A binder for this site has to cover aromatic and aliphatic side chains while accommodating the charged groups and exposed backbone among them. The target is a two-component transcriptional regulator of the winged helix family, or one domain of it, from the Parcubacteria group. The binder is a 63-residue minibinder that presents two helices and a loop.

Target sequence: MKQHTVALIEDDRSLSDILAAELKKAGLVAHQGFNGEEGLKLIESHKPDLILLDITMPKMDGIAMLRELRKREDGKRQTPVFVLTNLDDFGKIAEATELGALGYLQKSEWHLDDVIKKVKETLGISS

Starting binder: MSKKEVMAKISAFFEHQFEMIVKKVNGTFTEEDRKEYKKRFKEFKKLMKDQGFKIDNKMGPFD

The predicted pose of the binder on its target:
């Protein structure tokens, strides 16, 4: 049975470790990148089935990473991207939508189960 | 419209979009679902435009 691969691009090390642990518990392979440059390298190296991308961090240019990814994918299938956000940066939400992000995943720690559920459902995995 | 109200409408749109993604993955996505999604995506784009942010993406995940 194929084990699905998720790239997790999040510069908050504590949150990244928590999400990666939950993805692993759900039977997924998680590769962690802590900035946009690492994210692009991971995506090229591992060809993940889905990307979780944090766009809320000031030091991490997640939108720029997504823009470069879509440029590289021009004429090809776009890798599924779910954006981690708190819904309070409408400009970044608009840019991510323009770049084909599938949706929003709440960064609240109370909703980790919802994040995992959405990832699994997007990949077609029975919960 | 307050920022909180805008956030609620954005959240509602993305929850609907997620429901449509699941239907497409499961093979239960219908033409009626496509029509409803296109209507909601148009409304979402107008909401964002009213906040000063234009979205030119016409394809959405369901074109």

All structures and outcomes here come from computed models and their interface scores, not from experiment. Each mutant is made from the incumbent, the best design so far, and compared with it. Residues numbered up to 63 are the binder's; higher numbers are the target's.

## Position 53

What does histidine in place of Phe53 do? The mutant scores level with the starting design, which stays. This loop residue still lies against the target's Phe90 and Gly91, and losing contact with Ala94 has no evident cost.

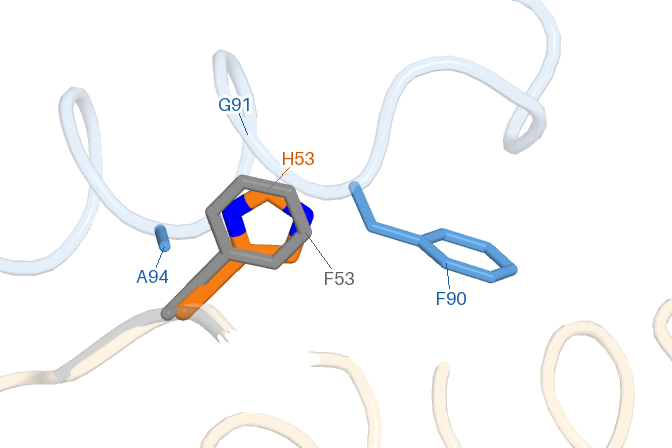
Histidine in place of Phe53 beside target Phe90, Gly91 and Ala94, with the old side chain gray, the new one orange and target residues blue. These views use one predicted model apiece and draw its polar contacts as dashes; the text follows the consensus of the predictions, so the two can differ.

## Position 14

How does methionine fare in place of Phe14? It ranks far worse and is dropped. Phe14, in the first helix, rests on the target's strand residues Gly103 and Tyr104, whereas the mutant cannot be placed reliably. A flexible chain probably cannot replace the broad, rigid ring.

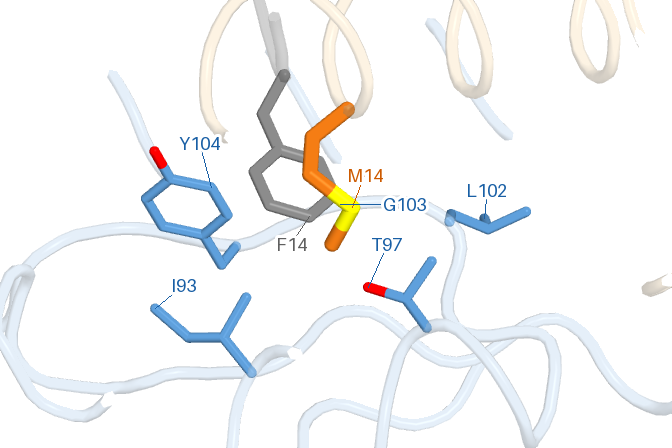
Methionine in place of Phe14, with target Ile93, Leu102, Gly103 and Tyr104.

## Position 15

What follows from aspartate in place of Glu15? Computed binding holds steady, and glutamate stays. The shorter acid loses the first helix's salt bridge to target Lys118, while a new hydrogen bond from Ser11 to Tyr104 may compensate.

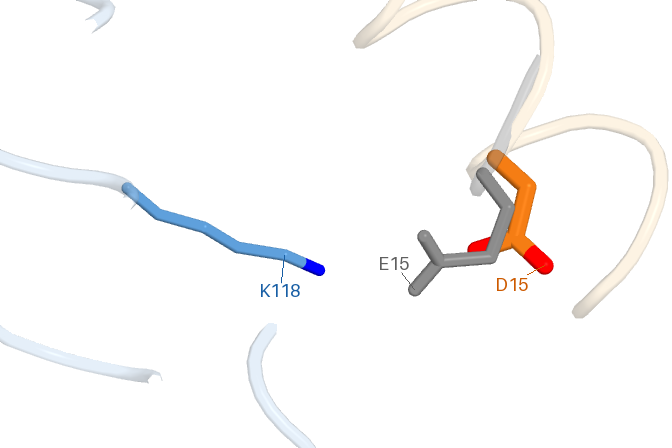
Aspartate in place of Phe14's neighbour Glu15, with target Lys118.

## Position 18

And histidine in place of Phe18? The modelled interface improves, making this the incumbent. The first-helix phenylalanine touches the target's Phe82, Lys118 and Glu121. Histidine gives up Phe82, keeps Lys118 and hydrogen-bonds to Glu121, while Ile21 gains contact with Thr122. A polar ring plausibly suits these charged neighbours better.

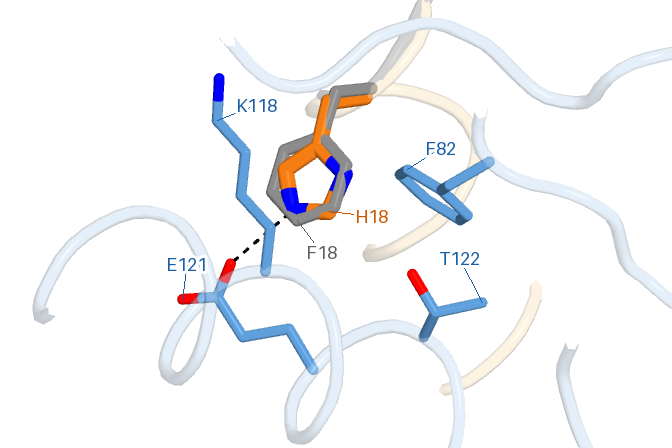
Histidine in place of Phe18, with target Phe82, Lys118, Glu121 and Thr122.

## Positions 21 and 44

What happens with tyrosine in place of Ile21 and serine in place of Phe44? The pair scores far below the incumbent and is discarded. Previously Ile21 meets the target's Leu102 and Thr122, and Phe44, in the second helix, meets Thr97; now no dependable binding arrangement emerges. Crowding at 21 or lost bulk at 44 could be responsible.

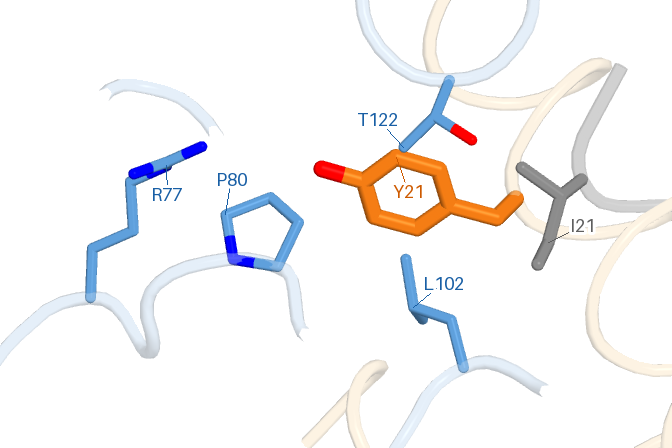
Tyrosine in place of Ile21, with target Arg77, Pro80, Leu102 and Thr122.

## Position 56

Does asparagine in place of Asp56 matter? The ranking is about the same, so aspartate remains. The amide removes a negative charge near target Glu98 and preserves the loop's backbone hydrogen bond to it. That repulsion apparently costs little.

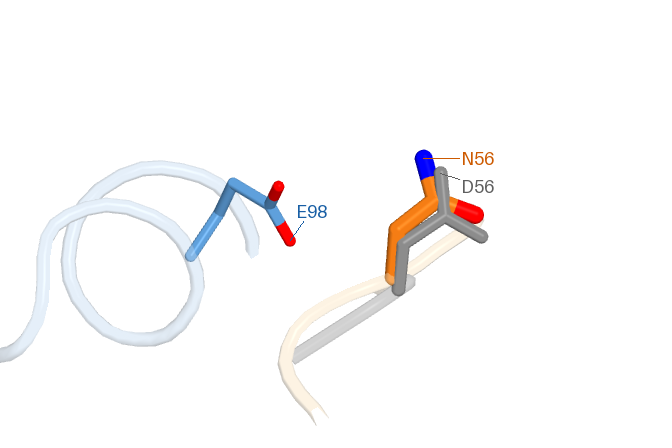
Asparagine in place of Asp56, with target Glu98.

## Position 41

What about tryptophan in place of Phe41? It ties with the incumbent and is not kept. The larger ring in the second helix still touches target Thr97, but Phe44 no longer does, so the extra bulk seems only to redistribute contact.

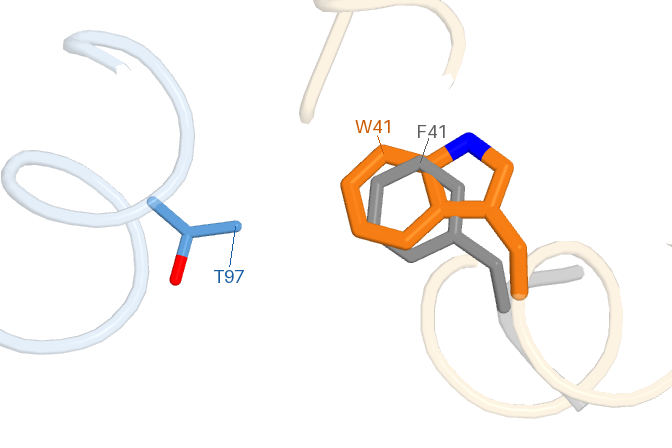
Tryptophan in place of Phe41, with target Thr97.

## Position 11

How does lysine do in place of Ser11? The prediction hardly moves, and serine stays. Its hydrogen bond from the first helix to target Tyr104 disappears, and lysine merely grazes Leu87 and Glu109. The bond appears dispensable.

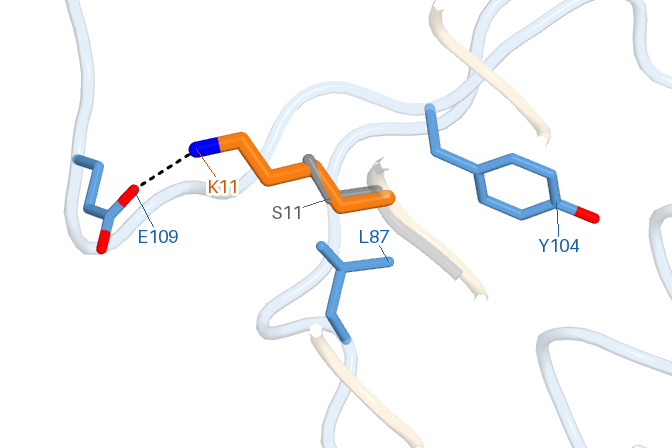
Lysine in place of Ser11, with target Leu87, Tyr104 and Glu109.

## Position 53 with His18

With His18 present, what does histidine in place of Phe53 do? It again scores level and is left out. This time it retains all three target partners, Phe90, Gly91 and Ala94, suggesting that either ring can cover this patch.

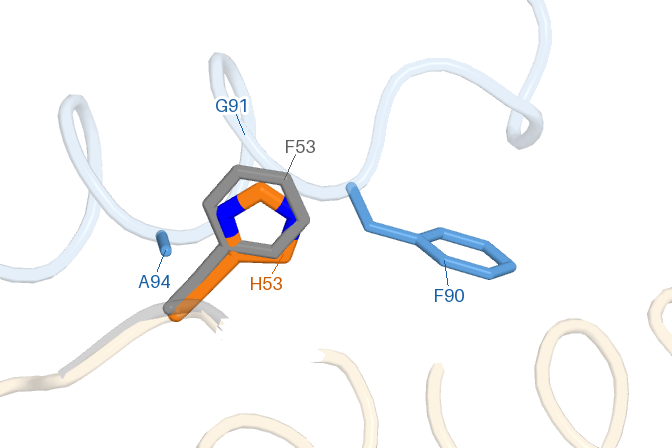
Histidine in place of Phe53, with target Phe90, Gly91 and Ala94.

## Positions 18 and 55

What comes of phenylalanine in place of His18 and valine in place of Ile55? Computed binding goes down, and neither is kept. Phenylalanine regains target Phe82 but forfeits the hydrogen bond to Glu121, and Ile21 leaves Thr122. In the loop, the shorter valine keeps Ala94 but loses Thr97. The earlier comparison at 18 implicates that reversal; valine's share is unknown.

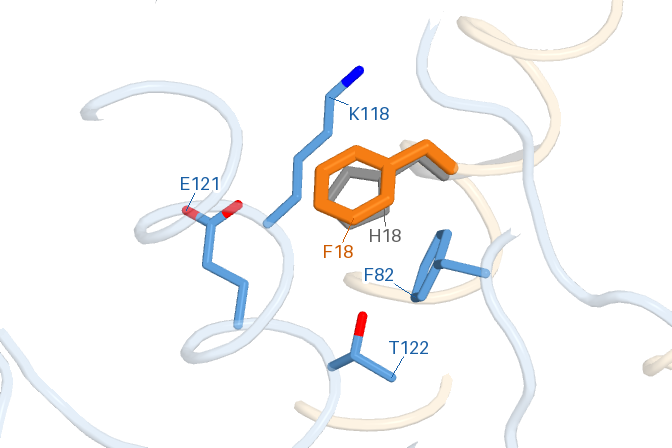
Phenylalanine in place of His18, with target Phe82, Lys118, Glu121 and Thr122.

## Positions 7 and 21

How do arginine in place of Met7 and phenylalanine in place of Ile21 fare? They come out behind in the prediction and are dropped. Both first-helix positions keep their target partners: Leu87 and Phe90 for 7, Leu102 and Thr122 for 21. Gln17 gains a hydrogen bond to the Ala101 backbone and His18 reaches Phe82, but Lys3 loses its hold on Asp88. These mixed shifts do not single out a cause.

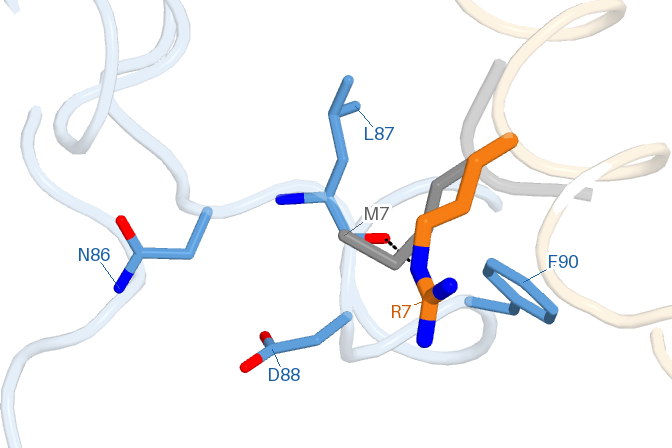
Arginine in place of Met7, with target Leu87, Asp88 and Phe90.

## Position 41 again

What does histidine in place of Phe41 bring? The mutant ranks about equal, leaving the incumbent in place. Histidine has no stable hold on target Thr97, whose backbone now hydrogen-bonds to Asn57. Packing of Phe14 on Ile93 and Asn57 on Glu98 also lapses. The contact from 41 looks optional.

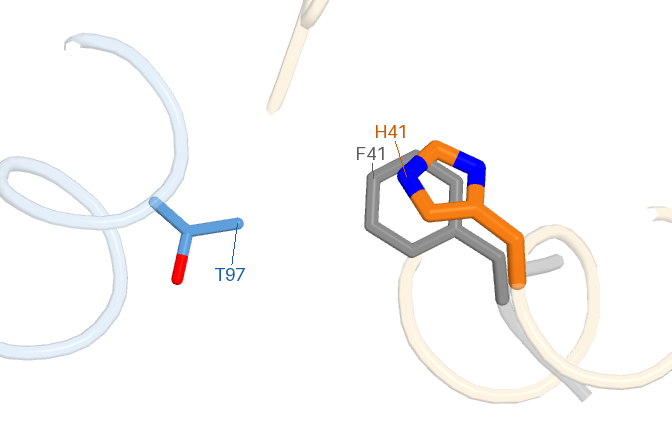
Histidine in place of Phe41, with target Thr97.

## Position 57

And arginine in place of Asn57? It scores above the incumbent and replaces it. This loop position keeps its packing and its backbone hydrogen bond with target Glu98, and adds a bond to that residue's backbone. A long, positive hydrogen-bond donor plausibly suits this acidic spot, although no salt bridge appears.

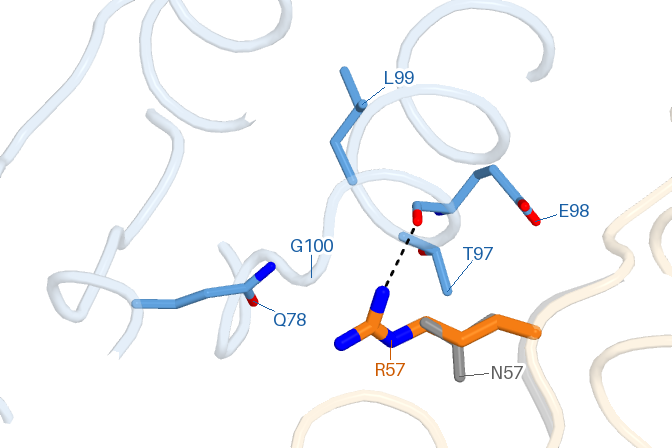
Arginine in place of Asn57, with target Gln78, Thr97, Glu98 and Gly100.

## Position 53 with Arg57

With Arg57 nearby, how does histidine in place of Phe53 fare? The modelled interface is essentially unchanged, and phenylalanine stays. Both rings touch the target's Phe90, Gly91 and Ala94, so ring polarity seems unimportant here.

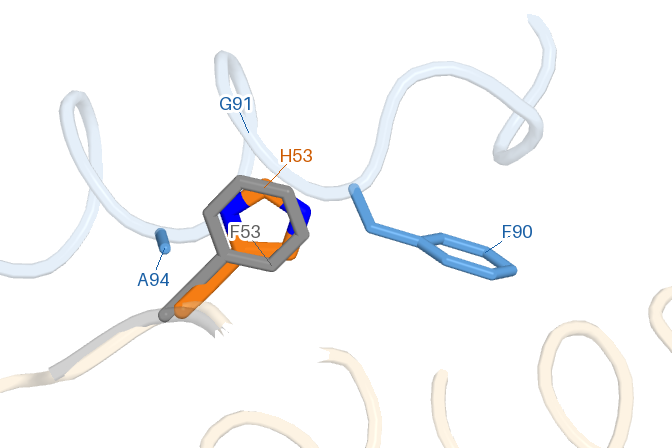
Histidine in place of Phe53, with target Phe90, Gly91 and Ala94.

## Position 15 again

What does aspartate in place of Glu15 do in this background? It scores level and is not adopted. Here the salt bridge to target Lys118 survives. Since aspartate ties with or without it, the bridge probably contributes little.

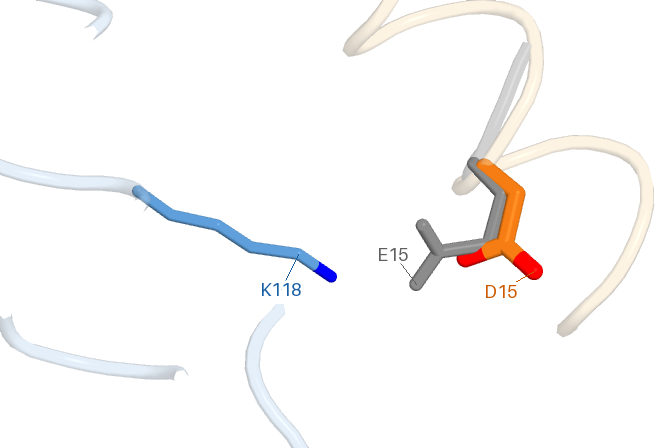
Aspartate in place of Glu15, with target Lys118.

## Positions 15 and 56

What follows from proline in place of Glu15 and glutamine in place of Asp56? The modelled interface deteriorates, and both are discarded. Glutamine keeps the backbone bond to target Glu98 without the like charge. Proline loses Lys118, and Ile10 comes away from Ile93. Proline's tendency to disrupt helices makes it the likelier cause, though neither change is tested alone.

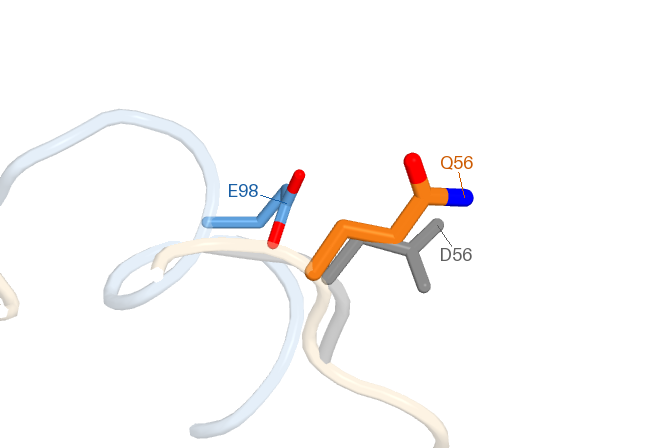
Glutamine in place of Asp56, with target Glu98.

## Positions 7 and 17

What about glutamine in place of Met7 and asparagine in place of Gln17? Computed binding goes up, and both join the incumbent. Gln7 keeps methionine's packing on the target's Leu87 and Phe90, while its amide hydrogen-bonds to Asp88 and the Leu87 backbone. Asn17, further along the first helix, keeps the bond to the Leu102 backbone and adds contact with Tyr104.

Nearby, Lys3 trades its earlier Asp88 contacts for a salt bridge, Ile10 shifts from Ile93 to Leu87, and Phe13 reaches Tyr104. Better polar pairing may explain the gain, but the credit cannot be divided.

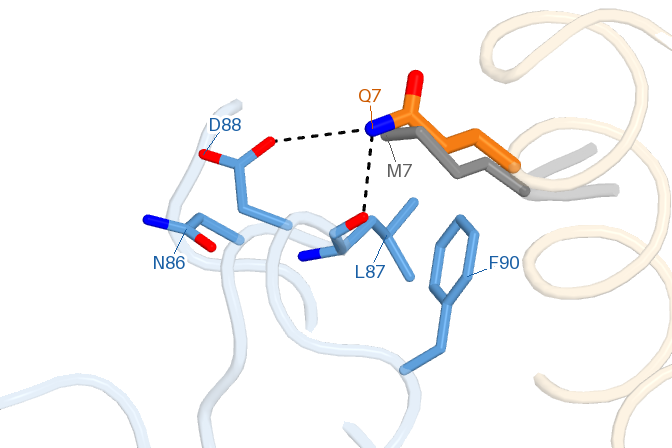
Glutamine in place of Met7, with target Leu87, Asp88 and Phe90.

## Positions 15 and 21

How do leucine in place of Glu15 and alanine in place of Ile21 fare? The mutant ranks far worse, so the incumbent stands. Leucine loses target Lys118, and alanine abandons Phe82, Leu102 and Thr122. Ile10, Phe13 and Phe14 also lose contact with Leu87, Tyr104 and Thr85, respectively. Because the salt bridge seemed expendable earlier, lost packing at 21 is the stronger suspect, though unproven.

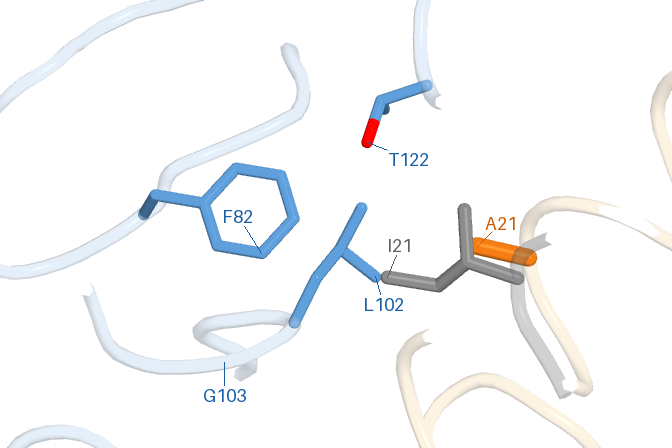
Alanine in place of Ile21, with target Phe82, Leu102, Gly103 and Thr122.

## What the target asks for

The best design carries Gln7, Asn17, His18 and Arg57. It ranks far better than the start, and its interface is predicted with confidence.

Final binder: MSKKEVQAKISAFFEHNHEMIVKKVNGTFTEEDRKEYKKRFKEFKKLMKDQGFKIDRKMGPFD

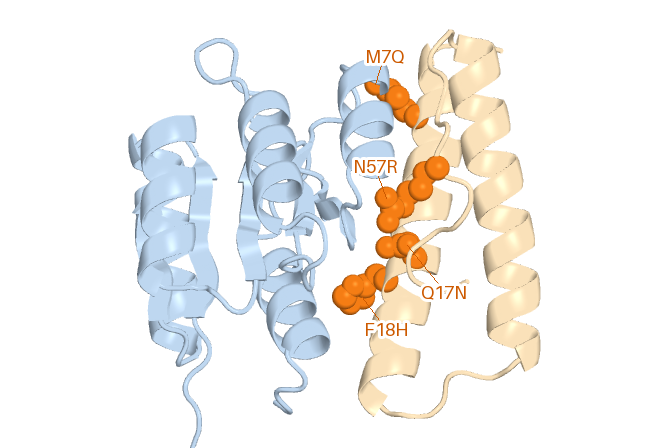
The final complex, with the target pale blue, the binder pale orange and side chains that differ from the start as orange spheres.

The predictions favor a nonpolar centre on the first helix: an aromatic ring at 14 against the target's Thr85, Leu87, Ile93 and Tyr104, and probably isoleucine at 21 against Phe82, Leu102 and Thr122. Around it they favor hydrogen-bonding side chains: histidine at 18 for Glu121, arginine at 57 for Glu98, and, as a pair, glutamine at 7 for Leu87 and Asp88 with asparagine at 17 for Leu102.

The models tolerate other rings at 41 and 53, lysine at 11, aspartate at 15 and asparagine at 56, without rewarding them. They argue against methionine at 14 and phenylalanine at 18. Less certainly, since these changes come only in pairs, they advise avoiding aromatic rings or alanine at 21, serine at 44 and proline at 15.